Changing an antibody Fv against ribosomal protein bL25

The target is large ribosomal subunit protein bL25 from Flavobacteriia, possibly just one domain of it: MDSVAIKGTVRTDLGTKFAKNLRREGQVPCVVYGGEQTIHFSAPTLSFRDLVYTSSVHIAEIELDGKKVEAVMQDIQFDPITDAITHIDFIELVDGKPVTVSTPVRLNGNARGVRNGGKLKHFMRYLRVKALPQDIPASIELDITDLRIGQSIRVSAVASDSKYSILNAENAVIVTIKTARNAVEDEEEEGEEGAEGEAAPEAAAEEASAE

The starting Fv, with VH and VL each numbered sequentially along its own chain: VH: EVQLQQSGPELVQPGASVKISCKTSGYFLNRGVMHWVKQSHGKSLEWIGGIFMDKGTTSYKQSFKDKATLTVDKSSSTAYMELNSLTSEDSAVYYCATPLFAYWGQGTLVTVSA VL: DILLTQSPAILSVSPGERVSFSCRASQSVYSVLHWFQQRINGSPRLLIEYAKYSLSGIPSRFSGSGSGTDFTLTINSVESEDIADYYCQQTEDSPLTFGSGTKLEIK

The predicted pose of the binder on its target:
């Protein structure tokens, strides 16, 4: 599992106005918890690019006042217009203490159903994985090569290592191959998305509910 | 490495529509906004709007709200911009750009013939 | 809309000279201003974000400064590869806006 180095500045001034001022100076307000203390810090936006815009879990090596903290990202917030990162939550990795991490799902192979004219729907882009720090997978890999139109992969079908567990409901659908007719119906139910703003929730056209 | 590959040049008649594609390599499309930018011949850059790749939420500069429609196909990692009712003033190079404008596509030249 | 005014429109300098690009905003954008380079026939390239933070791979001769309404991009010692147009951009308020640009020429 790759790591990203972050040099942080400990914050003592908290609250909405201080956080807004940090963002205007190109800083991201952050919190790290799960260790001995909860620490509020900030760092330049550039420090987080390799952590945020990636398809795998990375360890954040956060330096605060000369001390190093190893953590993983738990939550991230964005400005919906400017895409600026507005806040990040981290959980400290402590030996012997399990953590729950939203782990990216990666689909491998060219599905037979897609070659036969079906449309791939990827409902769950992340799975909630509970593991000890050393056992956290960088991603969950799913082979979809043999997936046909009308078939799905559910959480219950994911091979699990004894070293980690998946907390999502076992009957939840991760990925499916839909017929062209079903795909058209799903798009019609969503409505038009380009000019009108936030898409209406659609089970078939959206990723499954994120945890 | 993040790369953005846009569709090729378009020569179109006035009143027509064009749909420009922007395919990304990498998993950048899971988070953040894909931006679209217009550059008229020999002139500055003008922000058109952006689409939040996870939820499909859009924002537009007011002058483009009736001109441009932004969409995304998450399964192919491709963002699209459709321009309608084209006039000669729409002749320009159009770019897509990743979150924070960190990476840009190669640009798509749209020429609206008189 | 926040207007960004870049001056001058063209800078002509000799190799090795120090050059500065000016960007003035019509209202405060705090430090939420970014600088781009665009070489001929190329796409814009982000150099500096939030007035002063250089992206990875940007030569150290590039630096940015300023806040509020007045911003400067500086090249300490101009090289021939720096021939390009330079744009500032603000992302403090919607709509996001770019400056008019400054063309750098080498004598």
């Amino acid at each position: 599992m790759d790591s990203v180095a972050i040099k942080g500045t400990v914050r003592t001034d908290l609250g909405t106005k201080f956080a807004k001022n940090l963002r205007r100076e190109g800083q991201v307000p952050c919190v790290v918890y799960g260790g001995e203390q909860t620490i509020h810090f900030s760092a330049p936006t550039l420090s987080f690019r390799d952590l945020v815009y990636t398809s795998s879990v990375h360890i954040a090596e956060i330096e605060l006042d000369g001390k190093k903290v190893e953590a993983v990202m738990q939550d991230i917030q964005f400005d919906p217009i400017t895409d600026a990162i507005t806040h990040i939550d981290f959980i400290e990795l402590v030996d012997g203490k399990p953590v729950t991490v939203s782990t990216p799902v990666r689909l491998n192979g060219n599905a037979r159903g897609v070659r036969n004219g079906g449309k791939l729907k990827h409902f769950m882009r992340y799975l909630r994985v509970k593991a000890l720090p050393q056992d956290i997978p960088a991603s969950i890999e799913l082979d979809i090569t043999d997936l046909r139109i009308g078939q799905s992969i559910r959480v219950s079908a994911v091979a699990s290592d004894s070293k980690y567990s998946i907390l999502n409901a076992e009957n939840a659908v991760i990925v499916t191959i839909k017929t062209a007719r079903n795909a058209v119906e799903d798009e019609e139910e969503e409505g038009e998305e380009g000019a009108e703003g936030e898409a209406a929730p659609e089970a078939a056209a959206e990723e499954a509910s994120a945890e | 490495e993040v790369q953005l590959q846009q569709s090729g040049p378009e020569l179109v008649q006035p009143g027509a529509s064009v749909k420009i594609s922007c395919k990304t390599s990498g998993y950048f499309l899971n988070r953040g906004v894909m931006h679209w930018v217009k550059q008229s011949h020999g002139k500055s850059l003008e922000w058109i709007g952006g689409i939040f790749m996870d939820k499909g939420t859009t924002s537009y500069k007011q002058s483009f709200k009736d001109k441009a429609t932004l969409t995304v196909d998450k399964s192919s990692s491709t963002a699209y911009m459709e321009l309608n009712s084209l006039t000669s003033e729409d002749s320009a190079v159009y770019y897509c750009a990743t979150p924070l404008f960190a990476y840009w596509g190669q640009g798509t030249l749209v020429t609206v013939s008189a | 809309d926040i207007l960004l005014t870049q001056s001058p429109a063209i800078l002509s300098v000799s190799p090795g000279e120090r050059v500065s690009f000016s960007c003035r905003a019509s209202q405060s954008v705090y430090s939420v201003l970014h600088w781009f380079q665009q070489r001929i026939n190329g796409s814009p390239r982000l150099l500096i974000e939030y007035a002063k933070y250089s992206l990875s791979g940007i030569p150290s001769r590039f630096s940015g400064s300023g806040s509020g309404t007045d911003f400067t991009l500086t090249i300490n010692s101009v090289e021939s590869e720096d021939i390009a147009d330079y744009y500032c951009q603000q992302t403090e308020d919607s709509p996001l806006t770019f400056g008019s640009g400054t063309k750098l020429e080498i004598k």

All structures and binding effects described here are computed, and none has been measured.

Are valine in place of VL Ser54 and arginine in place of VL Leu55 tolerated without loss of affinity? No, predicted affinity falls. Position 54 only grazes target Leu46 with either side chain. Leu55, however, rests against that leucine, and arginine gives up this hydrophobic contact while bringing a positive charge near target Arg49. Repulsion is a plausible cause, though the swaps come together and the pose also shifts. The starting Fv remains the working design.

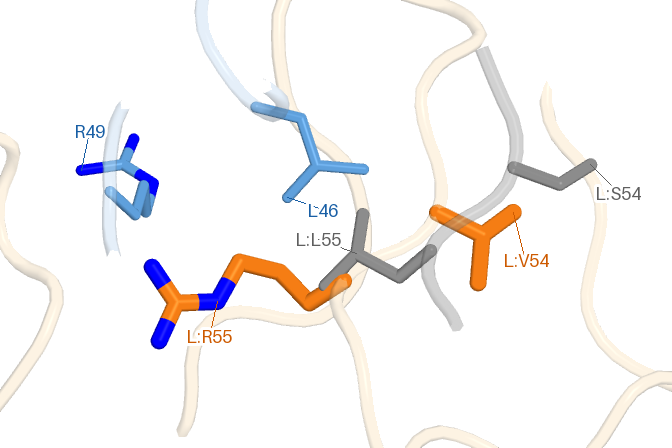
VL Leu55 to arginine and VL Ser54 to valine near target Leu46 and Arg49, with old side chains gray, new ones orange and target residues blue. Only one of the repeated predictions is pictured each time, with dashes for its possible hydrogen bonds; the text goes by what most predictions agree on, which may be fewer bonds.

Were the binder to carry methionine in place of VH Phe52 and arginine in place of VL Tyr30, how would it fare? Far worse than the working design, by prediction, and both swaps are dropped. Phe52 lies against target Phe78, while Tyr30 both touches and hydrogen-bonds to target Arg24. The variant cannot be placed reliably, so its contacts are unknown. An arginine facing Arg24 could well be repelled, but this pair alone cannot settle the blame.

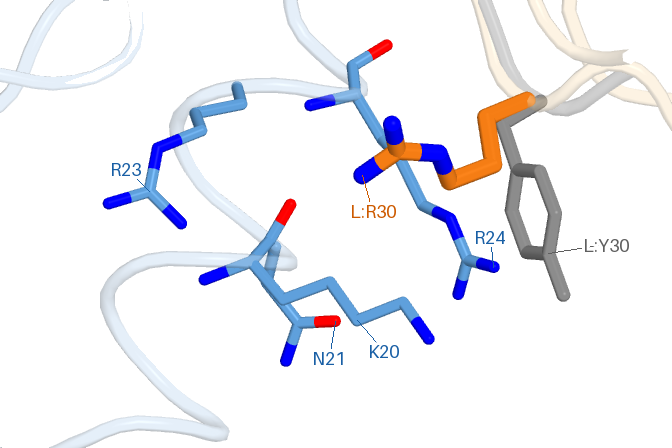
VL Tyr30 to arginine, laid onto the earlier pose beside target Lys20, Asn21, Arg23 and Arg24.

Assuming a variant were built with leucine in place of VH Phe28 and isoleucine in place of VH Arg31, would it beat the working design? Probably not; the two are predicted to be even. Phe28 only brushes target Tyr53, whereas leucine settles against target Ser55, Pro104 and Tyr126. Isoleucine keeps the contacts of Arg31 with target Val52 and Phe78, but cannot make its hydrogen bond to the Val52 backbone. Gain and loss may cancel, and neither swap is kept.

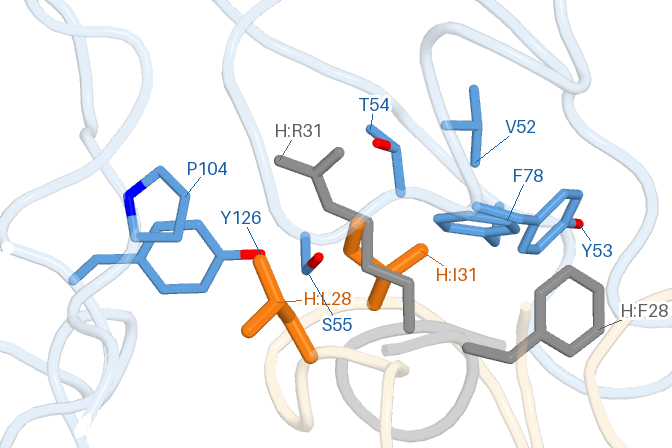
VH Arg31 to isoleucine and VH Phe28 to leucine, with target Val52, Tyr53, Ser55, Phe78, Pro104 and Tyr126.

With asparagine in place of VH Phe28 and alanine in place of VL Ser31, would you call the binder stronger or weaker? Neither; its modelled binding is comparable. In a shifted pose, Asn28 hydrogen-bonds to target Tyr126 and forms a backbone bond with target Tyr53. Ala31 loses the serine's hydrogen bond and packing with target Glu25, but keeps the backbone bond to target Arg24. The working design stays as it is.

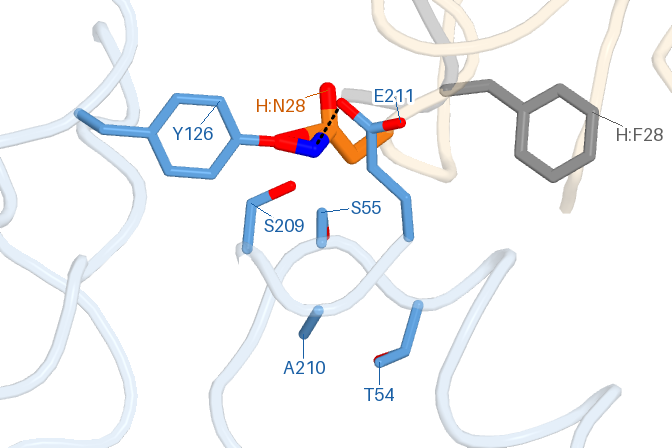
VH Phe28 to asparagine near target Thr54, Ser55 and Tyr126, with the old binder laid onto the new pose.

What's the verdict on alanine in place of VL Ser31 by itself? Neutral, with predicted binding unchanged. Lacking a hydroxyl, alanine cannot hydrogen-bond to target Glu25, though here it still touches that residue and holds the backbone bond to target Arg24. The hydroxyl therefore seems dispensable, perhaps because water serves Glu25 equally well. Ser31 stays.

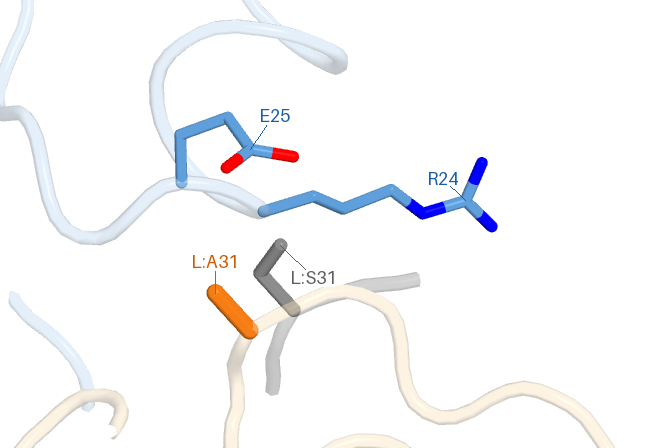
VL Ser31 to alanine beside target Arg24 and Glu25.

Can the binder take tryptophan in place of VH Phe28 and glutamate in place of VH His35 without losing affinity? No, the prediction is for weaker binding, so both are discarded. Tryptophan makes only glancing contact with target Thr54 and Tyr126. His35 hydrogen-bonds to target Asp83, and glutamate replaces that bond with two negative charges close together. The pose shifts, and VH Arg31 and Phe52 both leave target Phe78. Charge repulsion is the likelier culprit, although the bulky tryptophan may contribute.

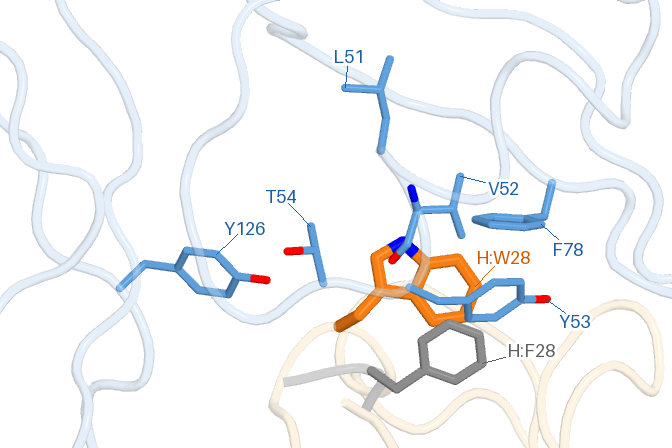
VH Phe28 to tryptophan near target Tyr53, Thr54 and Tyr126, with the old binder laid onto the new pose.

How would the binder fare with isoleucine in place of VH Arg31 and aspartate in place of VL Val32? It is expected to do far worse than the working design, and no trustworthy pose emerges. Ile31 was tolerated earlier alongside VH Leu28, so suspicion falls on Asp32. Val32 lies against target Arg24, which might seem to invite an acid. Yet a charge in a close-packed spot must shed water, and only a well-aligned salt bridge repays that cost. This explanation remains a guess, and neither swap is kept.

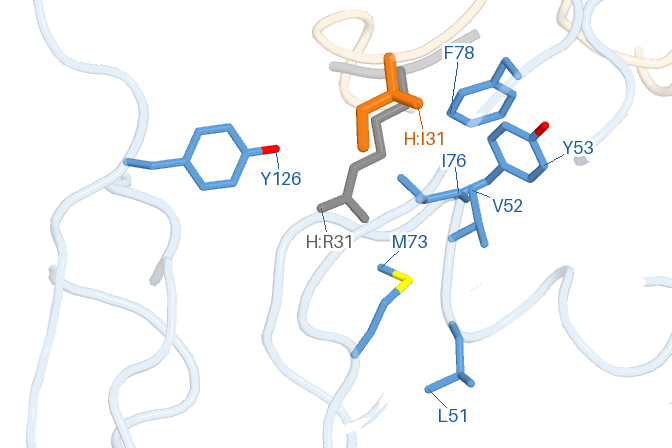
VH Arg31 to isoleucine among target residues including Val52, Tyr53, Phe78 and Tyr126.

Would a variant with tyrosine in place of VH Arg31 and valine in place of VH Thr98 beat the working design? Most likely yes, as predicted binding improves. Tyr31 keeps the contacts with target Val52 and Phe78, reaches target Ala200, and trades the bond to the Val52 backbone for one to target Tyr126. Position 98, in CDR-H3, has no lasting target contact before or after. As the pose shifts, VH Phe28 meets target Arg125, VH Val33 meets target Pro80, and VH Asp73 forms a salt bridge with target Lys121. Both swaps enter the working design.

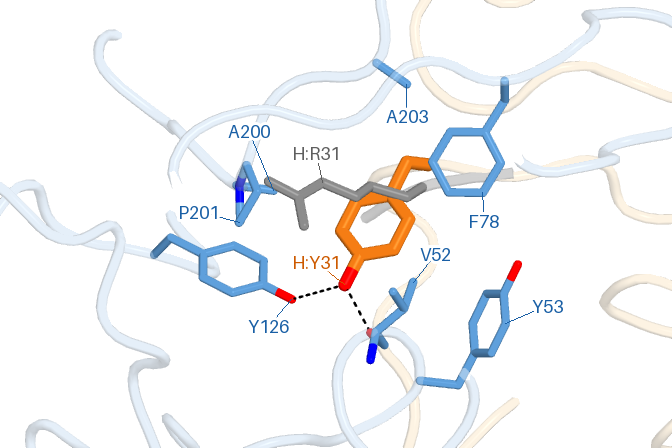
VH Arg31 to tyrosine near target Val52, Phe78, Tyr126 and Ala200, with the old binder laid onto the new pose.

If arginine were put back in place of VH Tyr31, would the binder be stronger or weaker? Neither; the prediction is much as before. Arginine regains its bond to the target Val52 backbone and lies against target Phe78 and Tyr126. Since undoing the tyrosine costs little, VH Val98 may account for much of the preceding gain. Its contacts do not explain this, though it could influence the shape of CDR-H3. The working design retains Tyr31 and Val98.

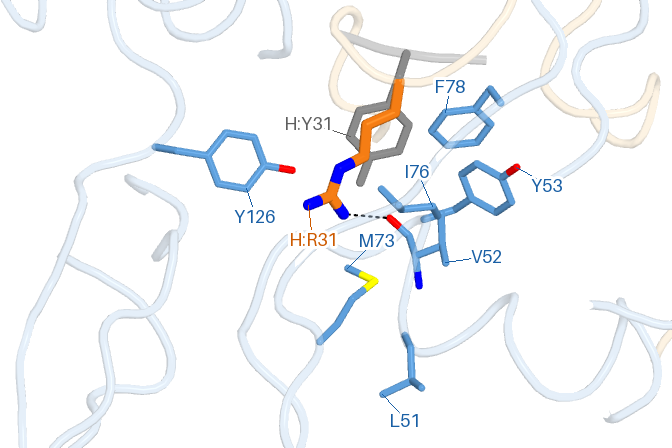
VH Tyr31 to arginine with target Val52, Tyr53, Phe78 and Tyr126.

What's the verdict on valine in place of VH Gly26 and glutamate in place of VH Asp54? Neutral in the model, and neither is adopted. Gly26 skims target Tyr53, Thr54 and Ser55, and valine skims only Ser55. Neither acid at position 54 holds on to the target. Nearby, VH Phe28 exchanges target Arg125 and Tyr126 for Tyr53. Both swapped positions seem too peripheral to matter much.

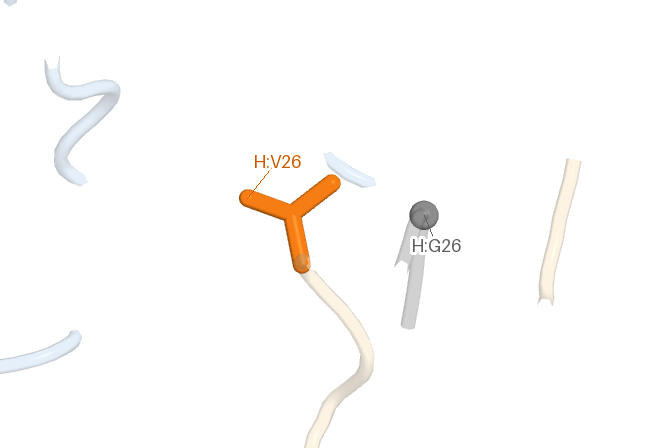
VH Gly26 to valine, with no target residue close enough to be drawn.

Is alanine in place of VH Pro99 tolerated without loss of affinity? Yes, and predicted affinity even improves. Alanine keeps the proline's contact with target Tyr53 and adds backbone hydrogen bonds to target Arg49 and Asp83. Proline has no backbone NH to donate and restricts the loop's shape, so removing its ring plausibly allows these bonds. VH His35 also gains a bond to the target Thr82 backbone, and VL Glu92 packs against target Arg24. Ala99 joins the working design.

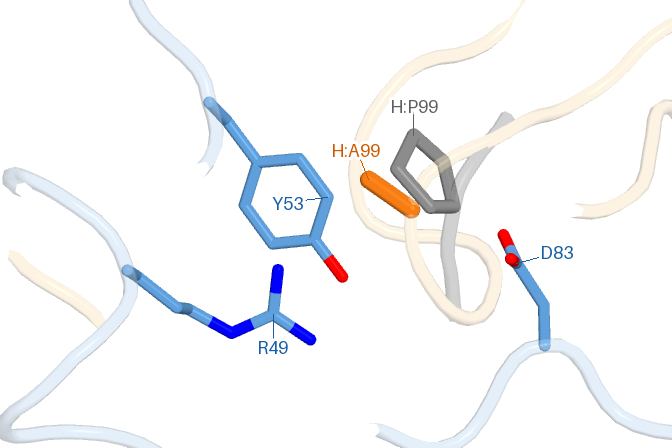
VH Pro99 to alanine with target Arg49, Tyr53 and Asp83.

Were the binder to carry tyrosine in place of VH Asn30, how would it compare? Likely on par with the working design, according to the model. Asn30 rests against target Arg125, but the larger tyrosine finds no stable partner. The pose moves, and VH Phe28 and Tyr31 lose touch with target Tyr126. These contacts seem to be expendable, and Asn30 stays.

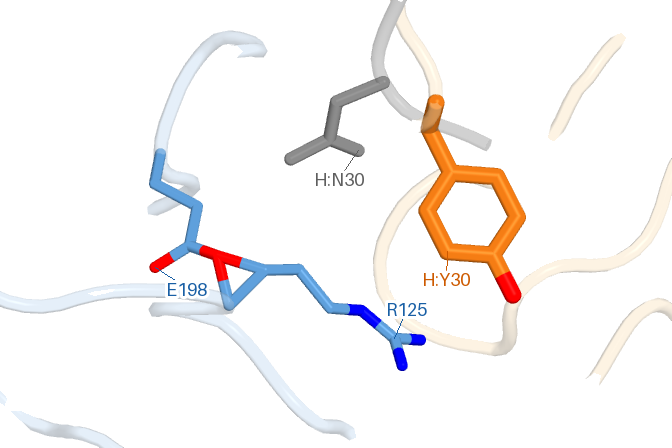
VH Asn30 to tyrosine near target Arg125 and Glu198.

Assuming a variant had tyrosine in place of VH Ser59 and tryptophan in place of VL Leu55, would it come out ahead? Probably not; it is predicted to fall short. Tyr59 adds target Pro80 to the serine's contact with Ile81. Trp55 presses against target Leu46 and Arg49, where the leucine now only grazes Leu46. However, VH Leu100 loses its backbone bond to target Asp83, VH Tyr31 leaves target Tyr126, and VH Phe52 leaves Pro80. The added bulk may disturb the central fit, though neither swap can be singled out. Both are dropped.

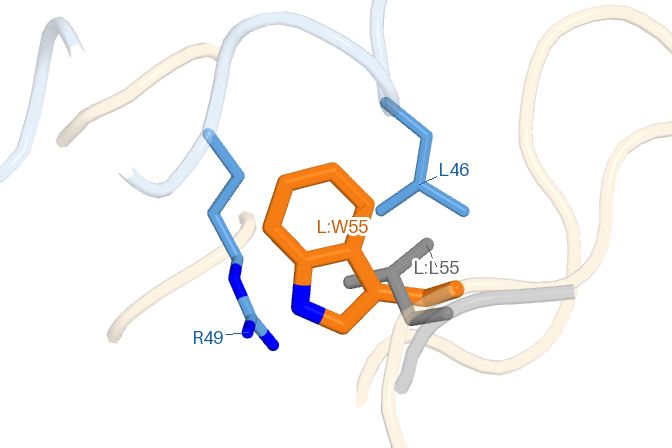
VL Leu55 to tryptophan beside target Leu46 and Arg49.

With glycine in place of VL Ser54, would you call the binder stronger or weaker? Neither; computed binding is comparable. Like serine and the earlier valine, glycine makes only faint contact with target Leu46. This side chain appears to contribute little, which also points to VL Arg55 as the trouble in the first variant. Ser54 is retained.

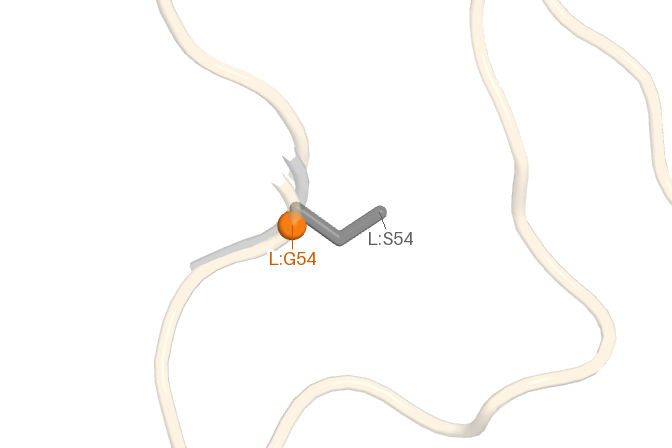
VL Ser54 to glycine, with no target residue near enough to be drawn.

What's the verdict on methionine in place of VH Phe52 alone? Neutral, with no real change in predicted binding. Phe52 now sits against target Pro80, and the flexible, nonpolar methionine does the same, although the pose shifts. An aromatic ring seems unnecessary here. That strengthens the case against VL Arg30 in the earlier pairing, though the background has since changed. The working design keeps Phe52.

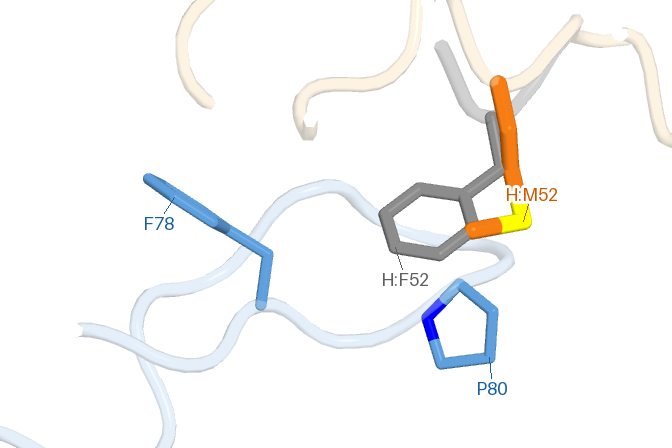
VH Phe52 to methionine with target Phe78 and Pro80.

Are phenylalanine in place of VH Tyr31 and methionine in place of VH Phe52 tolerated together? Yes, with predicted affinity about unchanged. Phe31 stays against target Phe78 and exchanges target Tyr126 for Ile76, while Met52 again covers target Pro80. The tyrosine hydroxyl thus appears optional. Neither swap is carried forward.

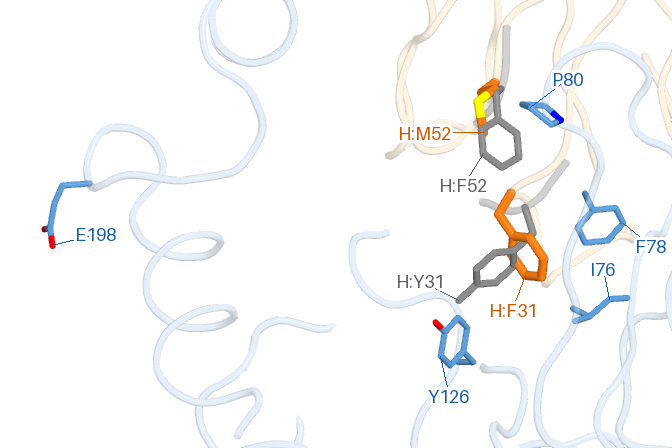
VH Tyr31 to phenylalanine and VH Phe52 to methionine, with target Ile76, Phe78, Pro80 and Tyr126.

The best design overall carries VH Tyr31, Val98 and Ala99, with VL unchanged. It has a confidently modelled interface and is predicted to bind far better than the starting Fv.

Its sequences are: VH: EVQLQQSGPELVQPGASVKISCKTSGYFLNYGVMHWVKQSHGKSLEWIGGIFMDKGTTSYKQSFKDKATLTVDKSSSTAYMELNSLTSEDSAVYYCAVALFAYWGQGTLVTVSA VL: DILLTQSPAILSVSPGERVSFSCRASQSVYSVLHWFQQRINGSPRLLIEYAKYSLSGIPSRFSGSGSGTDFTLTINSVESEDIADYYCQQTEDSPLTFGSGTKLEIK

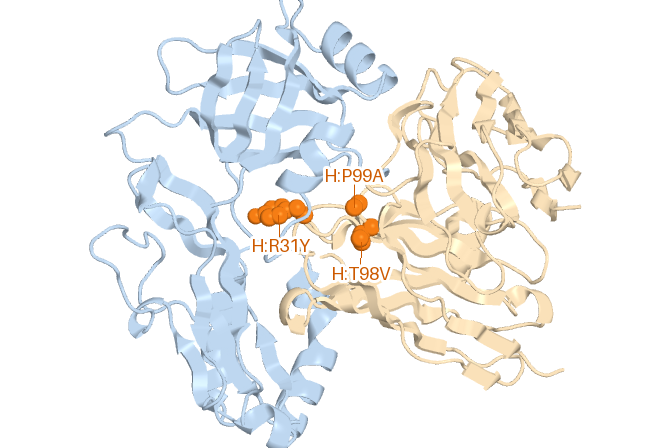
The whole final complex, with the target pale blue, the binder pale orange and the side chains that differ from the start as orange spheres.

The predictions favor a binder that surrounds target Asp83 with hydrogen-bonding groups, supplied here by the backbone of VH Val33, Ala99 and Leu100, with VH His35 bonding to the neighbouring Thr82 backbone. Alanine in place of proline at VH 99 is the clearest single gain. Valine at VH 98 also appears helpful, despite having no steady contact of its own. Target Phe78 and Pro80 suit side chains with ample nonpolar surface, but the choice is loose: tyrosine, phenylalanine, isoleucine or arginine serves at VH 31, and phenylalanine or methionine at VH 52.

On the VL side, the models favor keeping Tyr30, Val32 and Glu92 around target Arg24, which receives packing, a hydrogen bond and a salt bridge. They also retain VL Glu49 opposite target Arg49, with leucine at VL 55. VH 26, 30 and 54 and VL 31 and 54 accept the swaps tried without predicted benefit.

The main thing to avoid appears to be like charge, meaning arginine facing target Arg24 or Arg49, or glutamate facing target Asp83. Aspartate at VL 32 and large rings at VH 59 and VL 55 also look unfavourable. Each of these was tried alongside another swap, so the warnings are inferences. Extra contacts alone do not bring stronger predicted binding, especially when they cost a backbone bond to target Asp83.